Target: a bacterial carboxypeptidase regulatory-like domain-containing protein.

Target sequence: MPSQPPASLVVDGPLPDQLAMGLVVIRYRAENLRIVPVYGPAALDVSPRIGHIHVTVDDAPWHWADGSGDPLIIQGLPPGPHKVLVQLADPTHKVIDSKTVDLVITTQGGHH

Starting nanobody, numbered sequentially along the chain: EVQLVESGGGLVQPGRSLTLSCAASGFSVNSYAMGWYRQAPGKQRELVAAIEGDEIHYADSVKGRFTISRDNAKNSIYLQMNSLRPEDTALYYCAAARRTRTLSFYWGQGTQVTVSS

Modelled complex:
């Protein structure tokens, strides 16, 4: 194709009923990009373009790559304000778009 | 069942050292991202040090003074705290994070470190 529309990330606020119980559930989608768990420079040649997300909580050095497209589920955050950074990335991990979700945990969530 | 039990906290004078220990059960410490967080009164919980595989990270405020380590045989992590300062006073938590389809954080109950003259 001679060109493609720009890829972008749409991230919803956390589901309120789950958040009230301390469980963070965040839906997201990519526009003009398919979220799949395929990585590496050769994957840049796929059309329509593909990619995945990176998730960072509270600026922690721990982040996760997720190519499933399923809602993000985060549990075990302590009470107080938190920040979830969701970044759309190409298969070489170059960031295309990002969104930050601010939330407050008011109840200690589930245990494992 | 995941459990984390911290020990080694206490009252010490500035400039002294302490070693914190965290015994884990229900999982292997080499399989999770492990770390130490601290929380001073009226402040948010903050990362102090983290270890995952061969990667180690320290908060800027503790670099050069604190050392995190892992002992797989004892299924434990440690925090060696040297050159302690009054601003290191906090409740110190051991933490584990599981990187699956669900991002799960697990915490111990904490061990108090108080640095005062």

Every structure and every effect on binding described here comes from computation, not experiment.

## Mutant 1

Does the binder replacement Arg101His compromise binding relative to the starting design? No, predicted binding is about equal. Arg101, in CDR3, forms a salt bridge with target Asp70, whereas histidine finds no lasting partner. The bridge therefore seems dispensable. The starting design remains the running best.

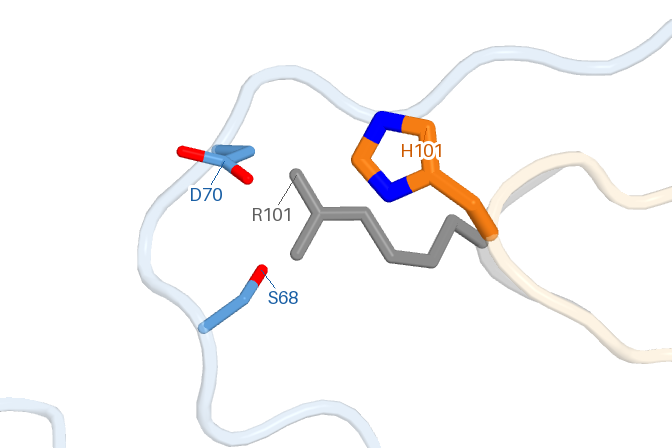
Arg101His near target Ser68 and Asp70, with the old side chain gray, the new one orange and target residues blue. Here and below, any dashes link polar atoms that lie close in one sampled model; the text counts only contacts that most of the models share.

## Mutant 2

Which way, if any, does His57Tyr move binding? Predicted binding barely shifts. Both rings at this CDR2 position rest against target Pro61, so tyrosine appears to do the same job. It is not kept.

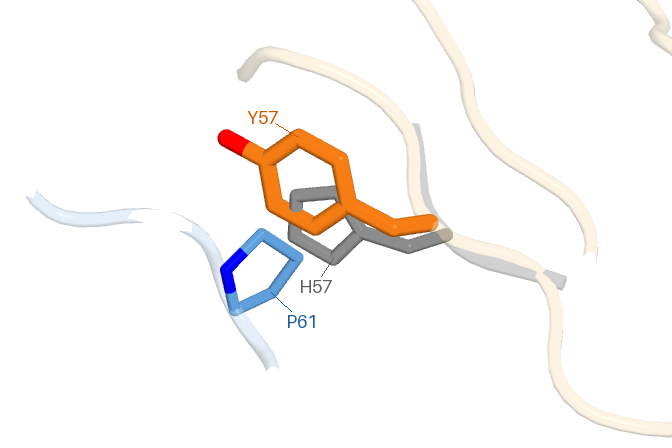
His57Tyr beside target Pro61.

## Mutant 3

Would you expect Phe105Asp to help the binder engage the target? No, it is predicted to hinder engagement severely. In CDR3, Phe105 lies against target Val57, Ile74, Gly76 and Leu77, and pairs backbone to backbone with Gln75. The mutant cannot be placed reliably, probably because a small, charged side chain suits this nonpolar patch poorly.

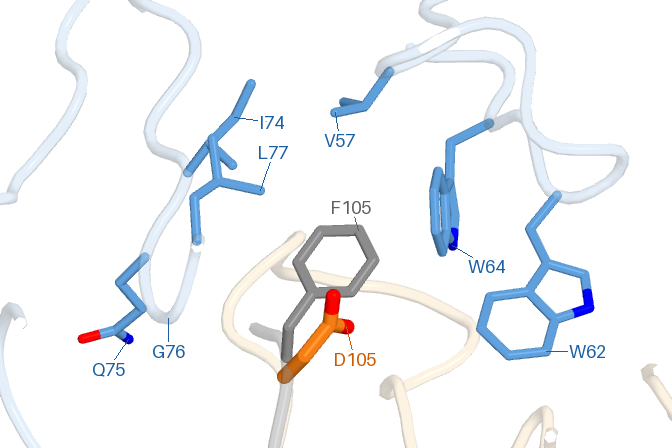
Phe105Asp laid onto the earlier design's pose, near target Val57, Ile74, Gly76 and Leu77.

## Mutant 4

Would you expect Ser104Phe to destabilise the complex? Yes, the modelled complex is greatly destabilised. Ser104, in CDR3, touches target Gln75 and hydrogen-bonds to it. With phenylalanine, no dependable arrangement emerges. Added bulk, loss of the hydroxyl or both could be responsible.

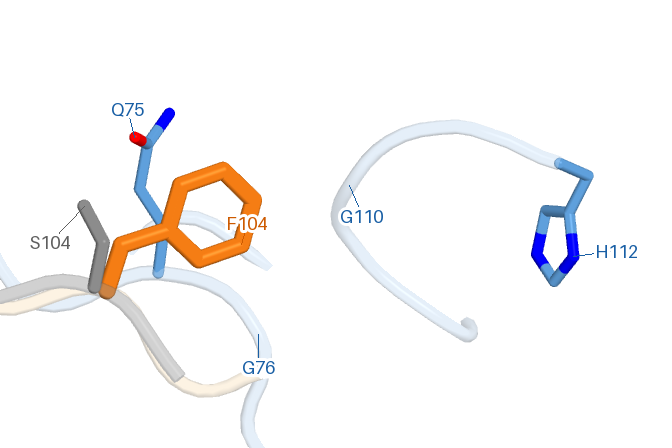
Ser104Phe near target Gln75, Gly76, Gly110 and His112.

## Mutant 5

Do Arg98Leu, Thr102Ile and Phe105Gly together compromise binding? Yes, predicted binding falls sharply. Among these CDR3 residues, Arg98 has no persistent target contact, Thr102 meets target Ile73 and Gln75, and Phe105 covers the nonpolar patch. The mutant's placement is uncertain. Losing the ring is a plausible cause, but the replacements cannot be judged separately.

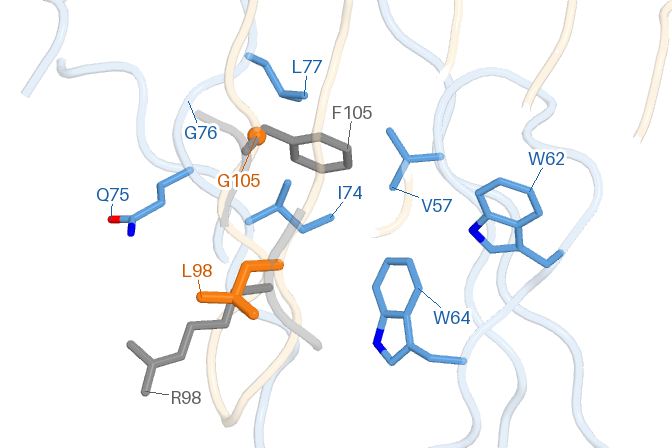
Phe105Gly and Arg98Leu, with target residues including Val57, Trp64, Ile74 and Leu77.

## Mutant 6

In which direction, if any, does Ala33Tyr shift binding? Neither, according to the prediction. Alanine and tyrosine at this CDR1 position both touch target Trp62. The ring seems to fit without adding an advantage, and alanine stays.

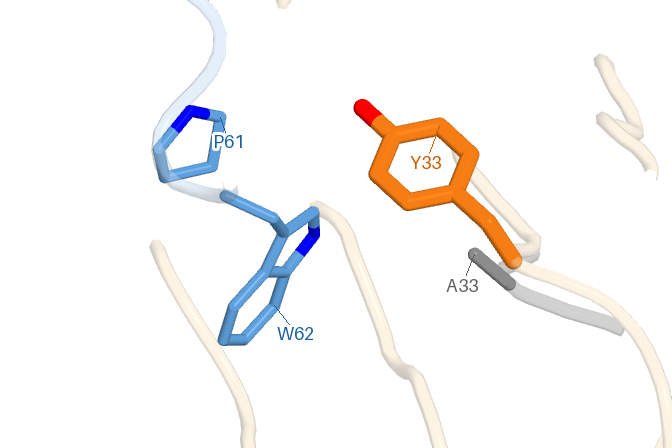
Ala33Tyr beside target Pro61 and Trp62.

## Mutant 7

Should Phe105Leu help engagement? No, modelled engagement seems unaffected. Leucine retains the backbone bond to target Gln75 and contact with Gly76 and Leu77, but loses Val57 and Ile74. Binder Leu103 now reaches target Val57, perhaps compensating. A smaller hydrophobic residue appears tolerable, though Phe105 is retained.

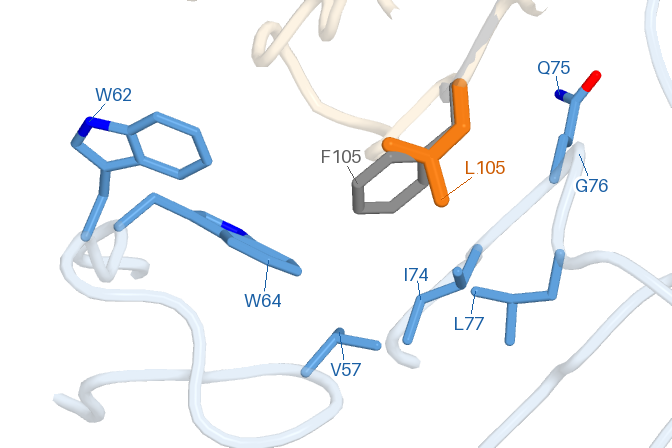
Phe105Leu near target Val57, Ile74, Gly76 and Leu77.

## Mutant 8

Is Arg99Ile likely to destabilise the complex? No, predicted stability stays about level. Either residue at this CDR3 position leans on target Trp64, suggesting that arginine contributes through its hydrocarbon stem. The running best is unchanged.

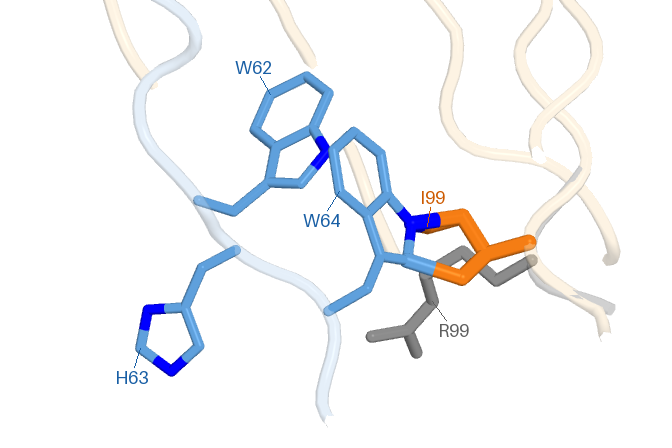
Arg99Ile near target Trp62, His63 and Trp64.

## Mutant 9

Does Ser104Tyr compromise binding relative to the running best? Yes, the predicted loss is large. Tyrosine still touches target Gln75 but no longer hydrogen-bonds to it, and binder Arg101 loses its bridge to target Asp70. Together with Ser104Phe, this suggests that a bulky ring cannot stand in for serine, even with a hydroxyl.

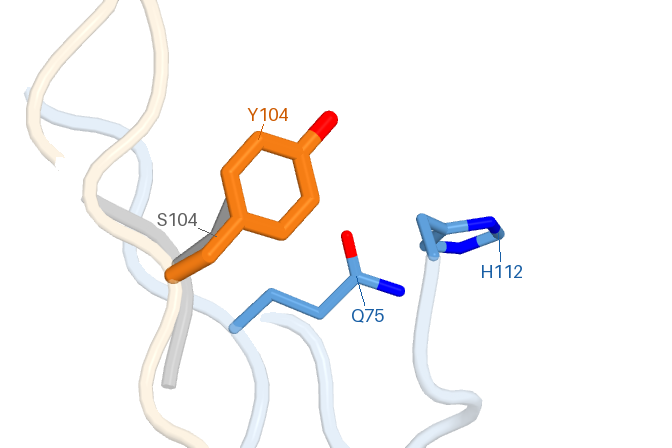
Ser104Tyr beside target Gln75 and His112.

## Mutant 10

Which way, if any, does binding move with Tyr106Arg? Downward: predicted binding deteriorates. Neither residue at this CDR3 position holds a consistent contact with the target, so the contacts leave the result unexplained.

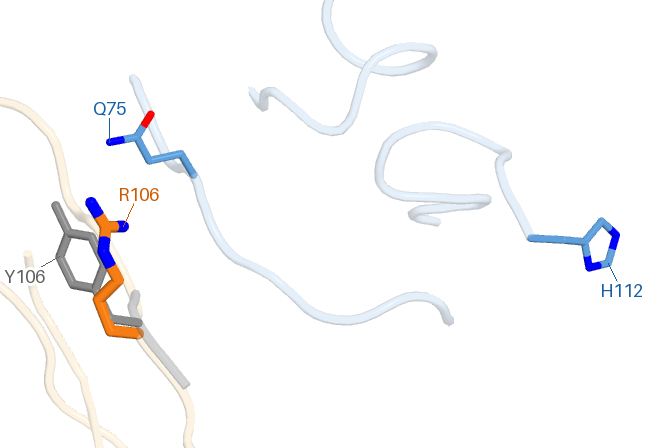
Tyr106Arg with target Gln75 and His112.

## Mutant 11

Would you expect Leu103Gly to help engagement? No, it is expected to hinder it. Glycine preserves this CDR3 position's backbone bonds to target Ile73 and Gln75 but gives up packing against Trp64 and Ile74. Binder Gln44, Ser104 and Phe105 also lose packing against target Pro81, Gln75 and Gly76, respectively. Binder Ala50 gains contact with target Pro61, and binder Thr100 a backbone hydrogen bond to target Trp64, apparently too little to compensate.

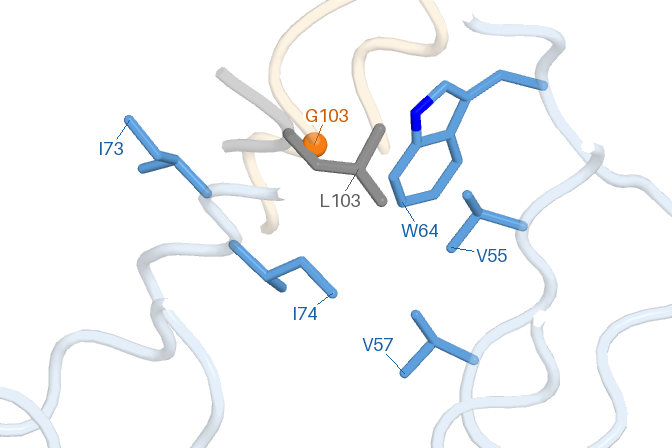
Leu103Gly near target Trp64, Ile73 and Ile74.

## Mutant 12

Would Phe105Tyr destabilise the complex? No, it is predicted to stabilise it, and this mutant becomes the running best. Tyrosine keeps the backbone bond to target Gln75 and covers Val57, Ile74, Gly76 and Leu77 as before. These unchanged contacts do not reveal why the hydroxyl helps.

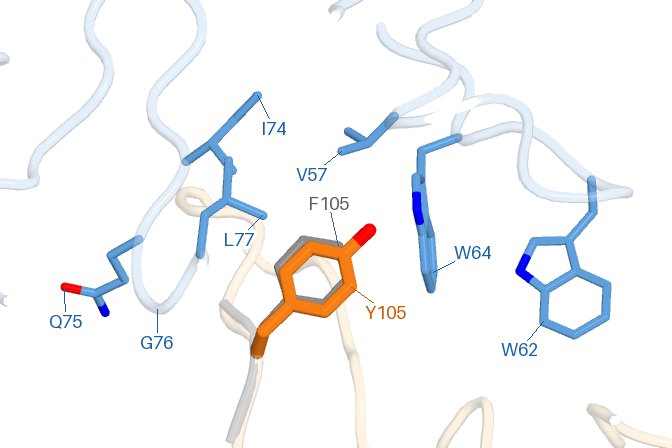
Phe105Tyr near target Val57, Ile74, Gln75, Gly76 and Leu77.

## Mutant 13

Do His57Val, Ser104Gln and Tyr105Ser compromise binding? Yes, predicted binding is far weaker. The original residues supply contact with target Pro61, a hydrogen bond to target Gln75 and cover for the nonpolar patch, respectively. The mutant has no trustworthy placement. Earlier results make binder positions 104 and 105 likely suspects, but no replacement is isolated.

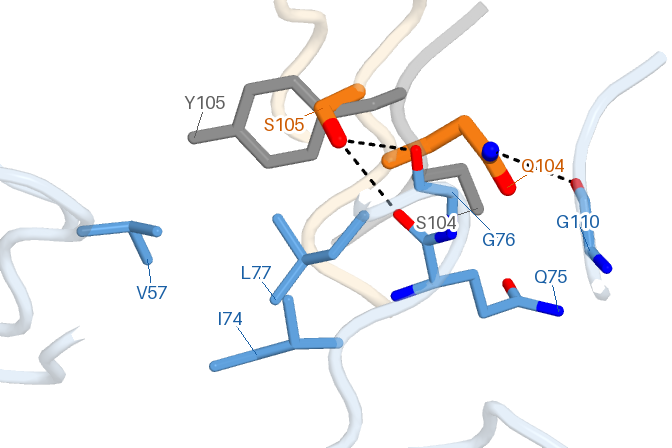
Tyr105Ser and Ser104Gln near target Val57, Ile74, Gln75 and Leu77.

## Mutant 14

In which direction, if any, do Ile51Val, Glu52Met and Leu103Phe take binding? Downward, in the prediction. In CDR2, position 51 makes no sustained contact either way, while Met52 settles against target Trp62 and Trp64, which glutamate only grazes. Binder Phe103 keeps leucine's contacts and adds target Val55. The added contacts do not explain the decline, and no single replacement can be blamed.

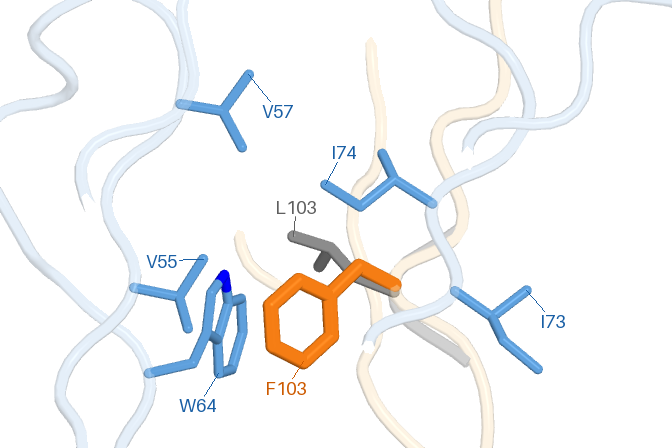
Leu103Phe near target Val55, Trp64 and Ile74.

## Mutant 15

Would you expect Ala97Ile to help engagement? Yes, it is predicted to help. Alanine at this CDR3 position scarcely reaches target Trp64, whereas isoleucine packs against it. Better nonpolar coverage plausibly outweighs the lost contact between binder Tyr105 and target Val57. Ile97 joins Tyr105 in the running best.

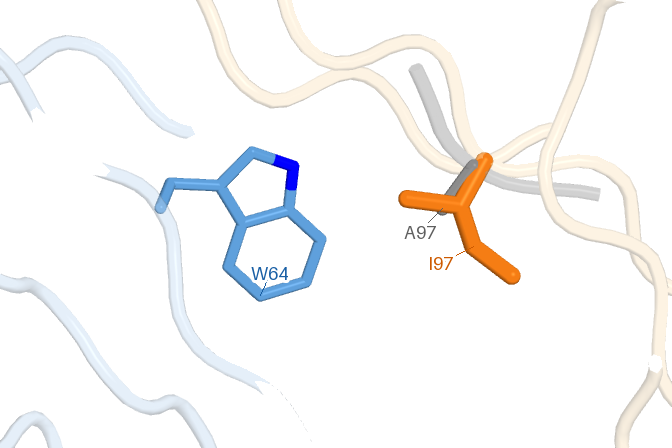
Ala97Ile beside target Trp64.

## Mutant 16

Would Ala33Pro, His57Trp and Arg99Lys destabilise the complex? No, the modelled complex is stabilised, and all three are kept. Binder Ala33 has no regular contact in the running best, but proline meets target Trp62 and Trp64. Binder Trp57 maintains contact with target Pro61. At binder position 99, lysine keeps target Trp64, loses Trp62 and gains a salt bridge to Asp66. Binder Tyr105 also regains target Val57. Both packing and charge pairing may contribute, but their shares are unknown.

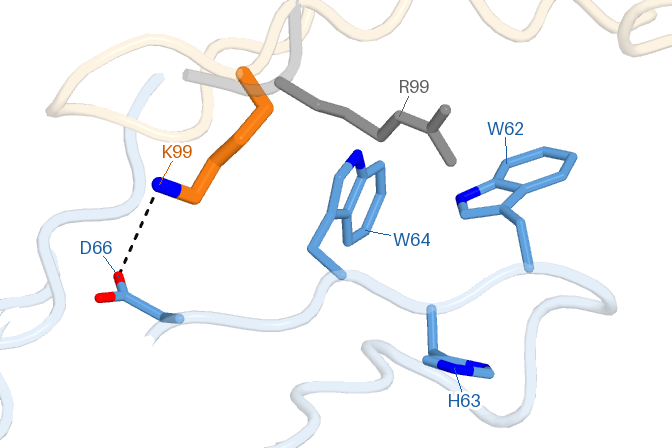
Arg99Lys near target Trp62, His63, Trp64 and Asp66.

## What the predictions favor

The best design carries Ala33Pro, His57Trp, Ala97Ile, Arg99Lys and Phe105Tyr. Its interface is confidently modelled, and its predicted binding is far better than the starting design's.

Final sequence: EVQLVESGGGLVQPGRSLTLSCAASGFSVNSYPMGWYRQAPGKQRELVAAIEGDEIWYADSVKGRFTISRDNAKNSIYLQMNSLRPEDTALYYCAAIRKTRTLSYYWGQGTQVTVSS

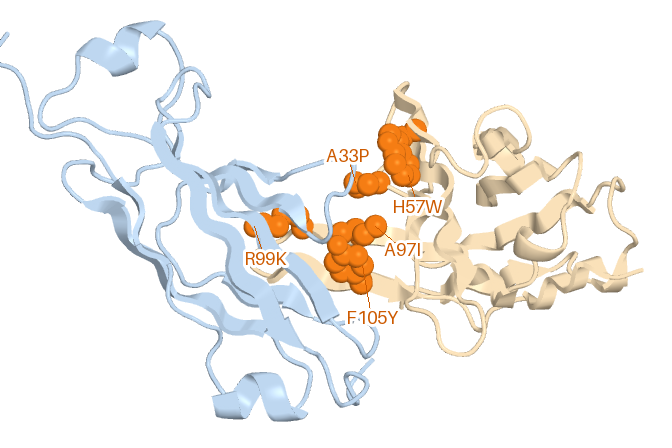
The whole final complex, with the target pale blue, the binder pale orange and side chains that differ from the start as orange spheres.

The predictions favor a CDR3 whose backbone at positions 103 and 105 pairs with the target strand from Ile73 to Gln75. Binder position 103 appears to need a nonpolar side chain such as leucine, and 104 does best with small, hydrogen-bonding serine. Position 105 prefers a sizeable, largely hydrophobic residue, with tyrosine ahead of phenylalanine and leucine.

They also favor nonpolar cover for target Pro61, Trp62 and Trp64. Binder Ile97 helps as a single replacement, while Pro33, Trp57 and Lys99, which pairs with target Asp66, are supported only as a group. The salt bridge from binder Arg101 seems optional.

In the binder, the predictions argue against aspartate at 105, bulky rings at 104, glycine at 103 and arginine at 106. Glycine and serine at 105 are also suspect, though seen only alongside other replacements.